User: How does a nanobody grip a site where greasy side chains on helices and strands lie beside an acidic glutamate and a basic lysine? The target is an EthD domain-containing protein.

Target sequence: MIKVSVMYPNAQGVSFDHDYYKTTHMPLVKSKMGNALHHYTVDKGLAGGAGDAPAFVAMGHLLVDSVEAFQAAFGPHAKEIMADIPNYTNASPVIVISEVTVEKG

Starting nanobody: EVQLLESGGGEVQPGGSLRLSCAASGFTVSSRIMSWYRQAPGKQREWVSTIMSTGATGRAESVKGRFTISRDNAKNTLYLQMSSLRAEDTAVYYCATGTSIAEFGQPDGQDYWGQGTLVTVKP

Folding the sequences together gives this model.
Amino acid sequence: MIKVSVMYPNAQGVSFDHDYYKTTHMPLVKSKMGNALHHYTVDKGLAGGAGDAPAFVAMGHLLVDSVEAFQAAFGPHAKEIMADIPNYTNASPVIVISEVTVEKG
Amino acid sequence: EVQLLESGGGEVQPGGSLRLSCAASGFTVSSRIMSWYRQAPGKQREWVSTIMSTGATGRAESVKGRFTISRDNAKNTLYLQMSSLRAEDTAVYYCATGTSIAEFGQPDGQDYWGQGTLVTVKP
């Protein structure tokens, strides 16, 4: 199982529409990926570890079976999904693909 | 200037093996997502395999267990080791790279392409 983390840097001049992101953009992502997307989280940055501003204003985390499953489900729609980004932010996301080595409830 | 140069293509019998090379210049192969694609006559360019900066790999189902992507960082070269070759593997093979990790496996998401090397698997 892998996690795709889409993280929006918090920087001077950044705006972020959290309501659009959670109610419009992320459901769009789920609709395009279908059953390949097991679940996702939509995160709002609260604080940095030193009590400062958070490094990321928002994050989305996608859980998918494999790198290949992500490519097959997300890849064909990537340009359409990324084209929606300006509707909720002027930030450029930082994307990380990770292997989930432990998952506990 | 980024350049990618494929080599190692040729004719091979069914069940045979071939190793393709992609010499890169203008960047370090370990700093990017590197991929192989192929295009058979009359078909669209399709993803074959990807190696990520960490060395993690992905591959199309059609080549799983038969093709292995690798790199040699000292030679700045990407490889595709092909085995158990079949007639349907006949294609021009391309190496490619891009800056968008989310678009790996999508031809229109790649920034740079090699010129291709022809692999022909005889009937």

Expert: It has to cover nonpolar surface without stranding charges away from water or a partner. All the structures and binding outcomes here come from computation, and none from measurement. Numbering runs sequentially along each chain, not by an antibody scheme, and every mutation is in the binder.

At the start, the binder's CDR3 loop supplies most of the contacts, joined by CDR2 and framework residue W47. Each variant is built on, and compared with, the best design so far, the incumbent.

User: What happens with R59N in CDR2 and Q106W in CDR3?

Expert: R59 makes a salt bridge and a backbone hydrogen bond with target E68, while Q106 rests against target G75 and P76. The variant ranks far worse and has no reliable pose. Asparagine gives up the positive charge and tryptophan may crowd the helix, but their effects cannot be separated.

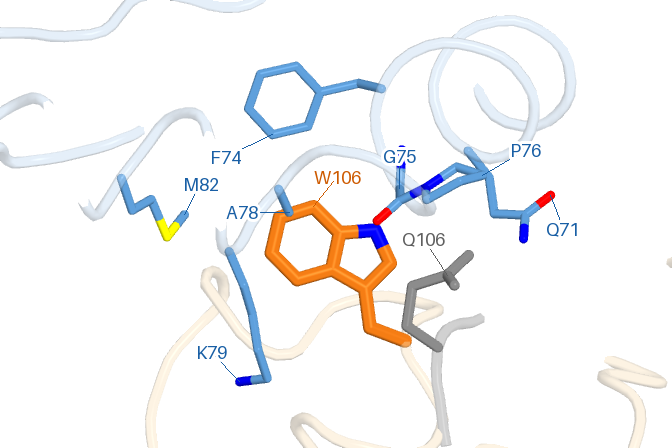
Q106W overlaid on the earlier pose, with the old side chain gray, the new one orange, and target residues including G75 and P76 blue. Dashes in these pictures mark polar contacts in a single prediction; only those that persist from model to model count as bonds in the text.

User: What about Q106D alone?

Expert: This replaces the glutamine lying on target G75 and P76, and predicted affinity falls sharply. No dependable complex emerges. Aspartate is shorter and charged, probably a poor match for a patch offering little to compensate for lost water.

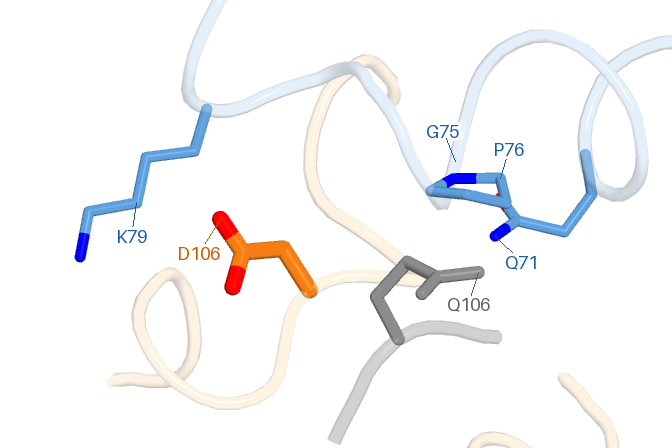
Q106D beside target Q71, G75, P76 and K79.

User: And Q106T, which is neutral?

Expert: The same contact with target G75 and P76 is at stake. This variant also ranks far worse, with its placement uncertain. Charge alone therefore cannot explain the position's sensitivity; glutamine's reach and flexibility may be what fits.

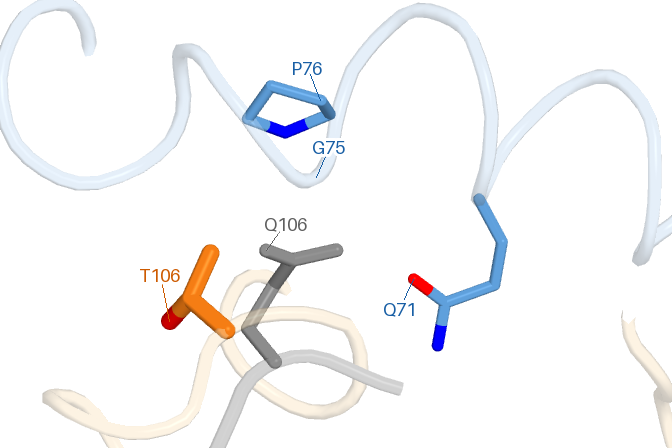
Q106T with target Q71, G75 and P76.

User: What does D108G do in CDR3?

Expert: D108 lies against target K79 and shares a backbone hydrogen bond with it. Predicted affinity decreases steeply, so the starting design remains the incumbent. There is no trustworthy pose to inspect, but glycine removes an acid near the lysine and may loosen the loop.

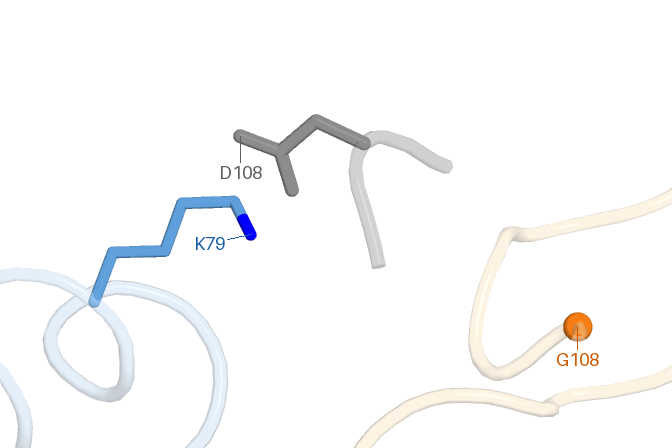
D108G near target K79, superimposed on the earlier pose.

User: How does A102L fare in the same loop?

Expert: A102 touches target F74. The variant ranks better and becomes the incumbent. Leucine keeps that contact and also reaches target F70, M82 and I95, suggesting that it fills a hydrophobic hollow between helix and strand that alanine's methyl group leaves partly empty.

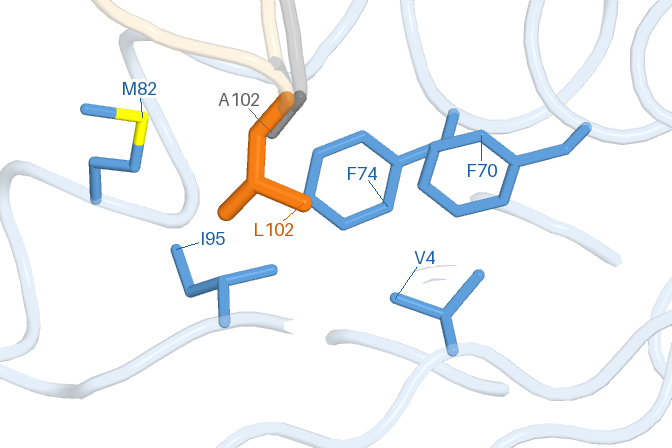
A102L among target V4, F70, F74, M82 and I95.

User: With L102 in place, what about E103G next door?

Expert: In this incumbent, E103 contacts target K79 and M82 and forms a salt bridge with the lysine. The variant underperforms badly in silico and cannot be placed with confidence. Glycine offers neither charge pairing nor side-chain packing, and its flexibility could add to the cost.

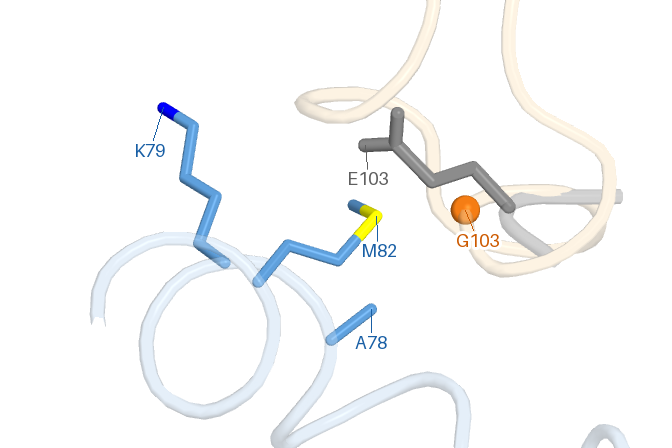
E103G beside target A78, K79 and M82.

User: What is the effect of S100N, also in CDR3?

Expert: S100 only grazes target M82. Predicted affinity rises, and N100 is carried forward with L102. Asparagine settles against M82, so its extra length plausibly turns a marginal contact into a useful one.

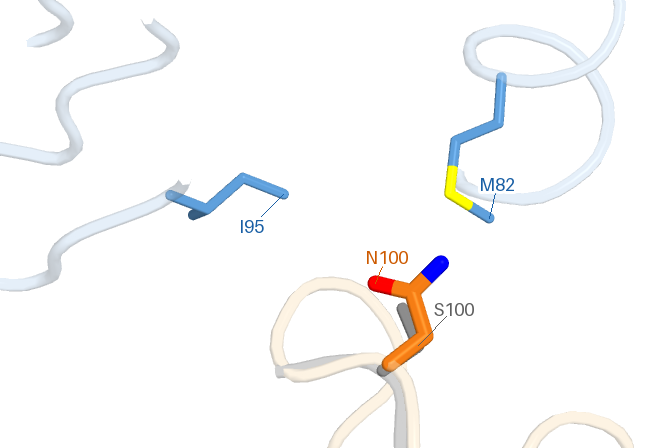
S100N with target M82 and I95.

User: Suppose R59Y is combined with Q106D.

Expert: R59 pairs with target E68, and Q106 covers target G75 and P76. The combination ranks far worse, leaving the binding geometry unresolved. Tyrosine cannot replace the salt bridge, but Q106D is already damaging alone in the starting design, so tyrosine's share is unknown.

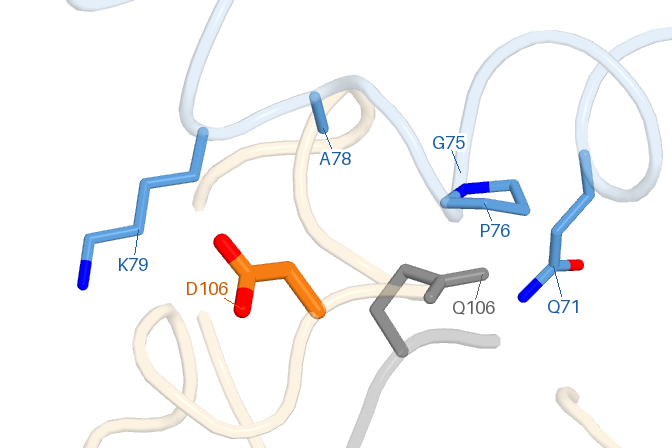
Q106D near target Q71, G75, P76, A78 and K79.

User: What if E103K reverses that residue's charge?

Expert: E103 has its salt bridge to target K79 and also touches target M82. Predicted affinity falls a long way. K103 retains only the M82 contact, binder Q106 loses target P76, and binder D108 loses both its packing and its hydrogen bond with K79. Repulsion between the lysines probably disturbs this whole stretch of loop.

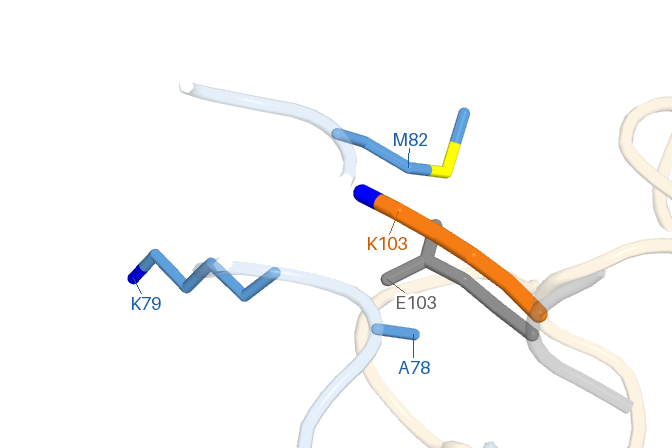
E103K alongside target A78, K79 and M82.

User: How about G58N in CDR2?

Expert: G58 makes only glancing contact with target V67 and E68. The variant ranks much worse, even though asparagine packs against both and hydrogen-bonds to E68. Elsewhere, binder M52 loses target V67, binder R59 loses its backbone hydrogen bond to E68, and binder F104 loses target F70. Making room for a side chain seems to displace more valuable contacts.

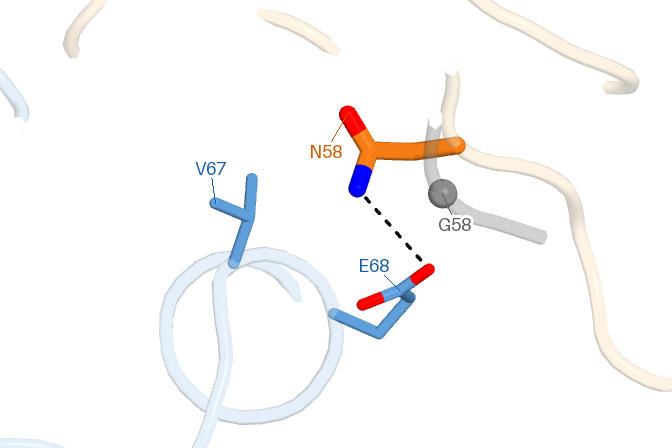
G58N next to target V67 and E68.

User: What does F104H do in CDR3?

Expert: F104 sits against target V67, F70 and Q71. There is a large decrease in predicted affinity, with no convincing pose. Histidine keeps a ring but is smaller and more polar, which likely suits this mostly greasy patch poorly.

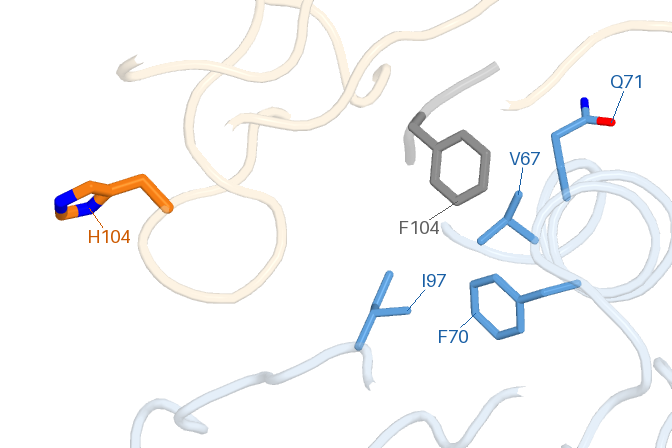
F104H laid onto the earlier pose, with target V67, F70, Q71 and I97.

User: And R59A together with D108L?

Expert: R59 engages target E68, while D108 engages target K79. This pair strongly underperforms in silico, and its contacts cannot be assigned reliably. Each mutation removes a charge complementary to its target neighbour, so either or both could be responsible.

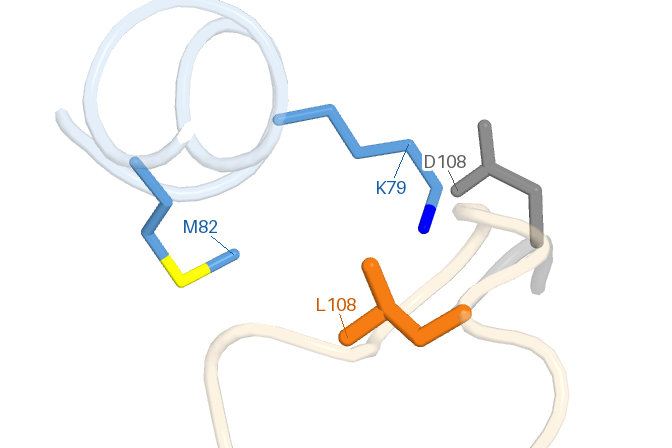
D108L overlaid on the earlier pose near target K79 and M82.

User: What about I101V with D108V, both in CDR3?

Expert: I101 rests on target strand residues I95 and I97, and D108 on target K79. The variant ranks far worse and lacks a credible docked arrangement. Valine may reach the strand less well, but glycine and leucine at 108 also accompany large losses, so I101V cannot be judged separately.

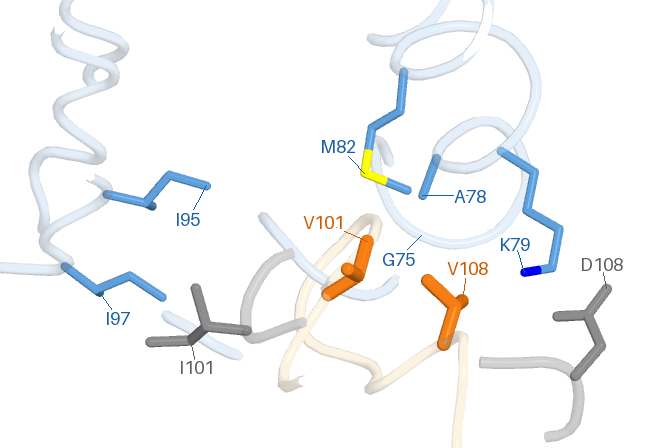
I101V and D108V superimposed on the earlier pose, with target residues including K79, I95 and I97.

User: How do N100F and L102Y fare together?

Expert: N100 touches target M82, and L102 nestles among target F70, F74, M82 and I95. Predicted affinity falls steeply, and the pose is uncertain. Two aromatic rings may overfill this region, although neither mutation is isolated.

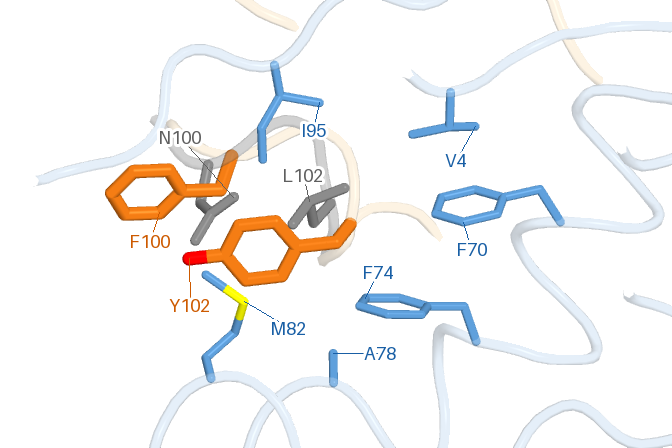
L102Y and N100F among target residues including F70, F74, M82 and I95.

User: What happens with G109Y in CDR3?

Expert: G109 just brushes target K79. The variant ranks far worse, with no well-defined complex. So slight a contact does not explain the result; perhaps the loop needs glycine's backbone freedom or has no room for a ring.

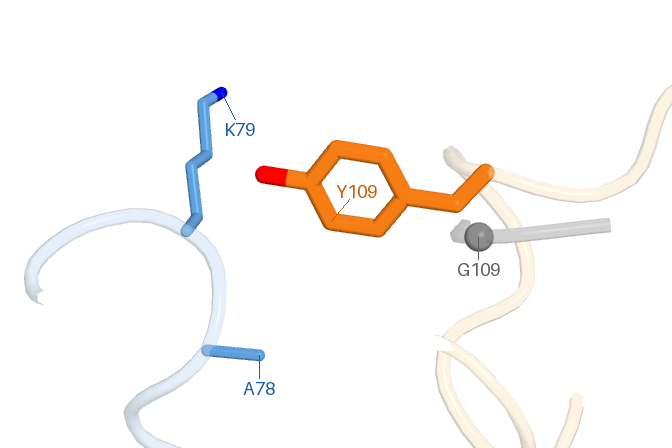
G109Y near target A78 and K79.

User: How does E103G behave now that the incumbent carries N100?

Expert: E103 still bridges to target K79 and leans on target M82. Again predicted affinity decreases greatly and no reliable pose results, so the incumbent stands. N100 apparently cannot make up for losing the glutamate.

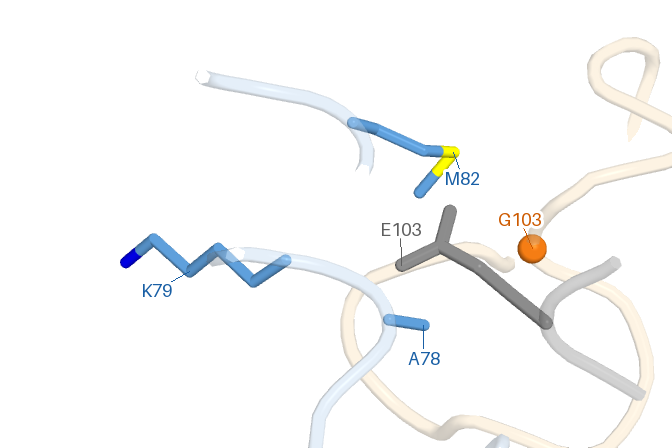
E103G with target A78, K79 and M82.

User: What about M52F in CDR2 with L102V?

Expert: M52 contacts target V67, while L102 contacts target F70, F74, M82 and I95. The variant outperforms the incumbent in silico and replaces it. F52 stays on V67, and V102 keeps F70, F74 and I95 while giving up M82. A rigid ring may cover V67 better, or compact valine may seat the loop more comfortably, but neither mutation can take the credit alone.

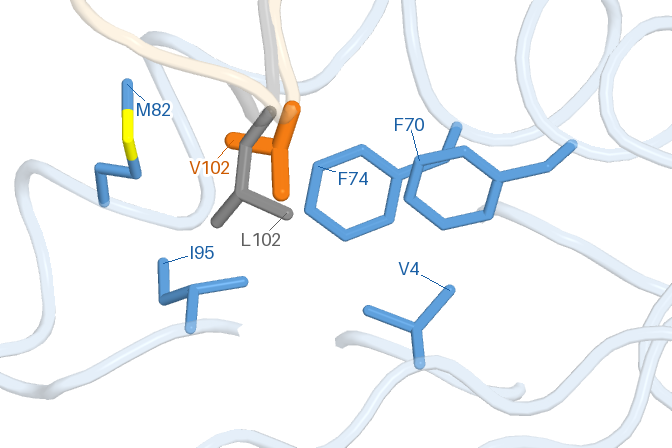
L102V amid target V4, F70, F74, M82 and I95.

User: Which design is best overall?

Expert: The one carrying M52F, S100N and A102V relative to the start. It ranks far better than the starting nanobody, and its interface is predicted with confidence.

Final nanobody: EVQLLESGGGEVQPGGSLRLSCAASGFTVSSRIMSWYRQAPGKQREWVSTIFSTGATGRAESVKGRFTISRDNAKNTLYLQMSSLRAEDTAVYYCATGTNIVEFGQPDGQDYWGQGTLVTVKP

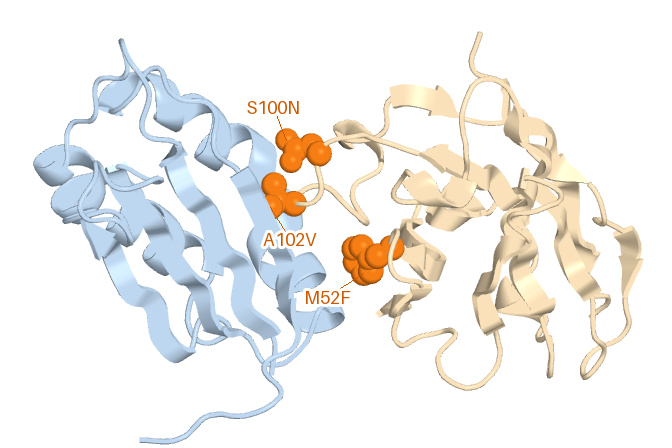
The whole final complex, with the target pale blue, the binder pale orange, and side chains that differ from the start as orange spheres.

User: So what does this target want from a binder?

Expert: The predictions favor a closely fitted hydrophobic centre in CDR3. Binder I101 covers target I95 and I97, and binder F104 meets target V67, F70, Q71 and, in the final design, I97. Between them, position 102 does well with a medium aliphatic side chain, leucine or valine, against target F70, F74 and I95. In CDR2, nonpolar F52 covers target V67. Asparagine is preferred to serine at 100, although its contact with target M82 is not evident in the final complex.

Around that centre, the favored designs keep complementary charges: binder R59 for target E68, and binder E103 and D108 for target K79. The case for R59 is less direct, since it changes only alongside other mutations. They also keep binder Q106 on target G75 and P76, and binder W47 and the G105 backbone against target Q71.

The predictions argue against removing or reversing the acids near target K79, making position 104 more polar, shortening Q106, placing aromatics at both 100 and 102, or adding bulk at binder G58 and G109. A new contact is expected to help only when it costs little in the fit around it.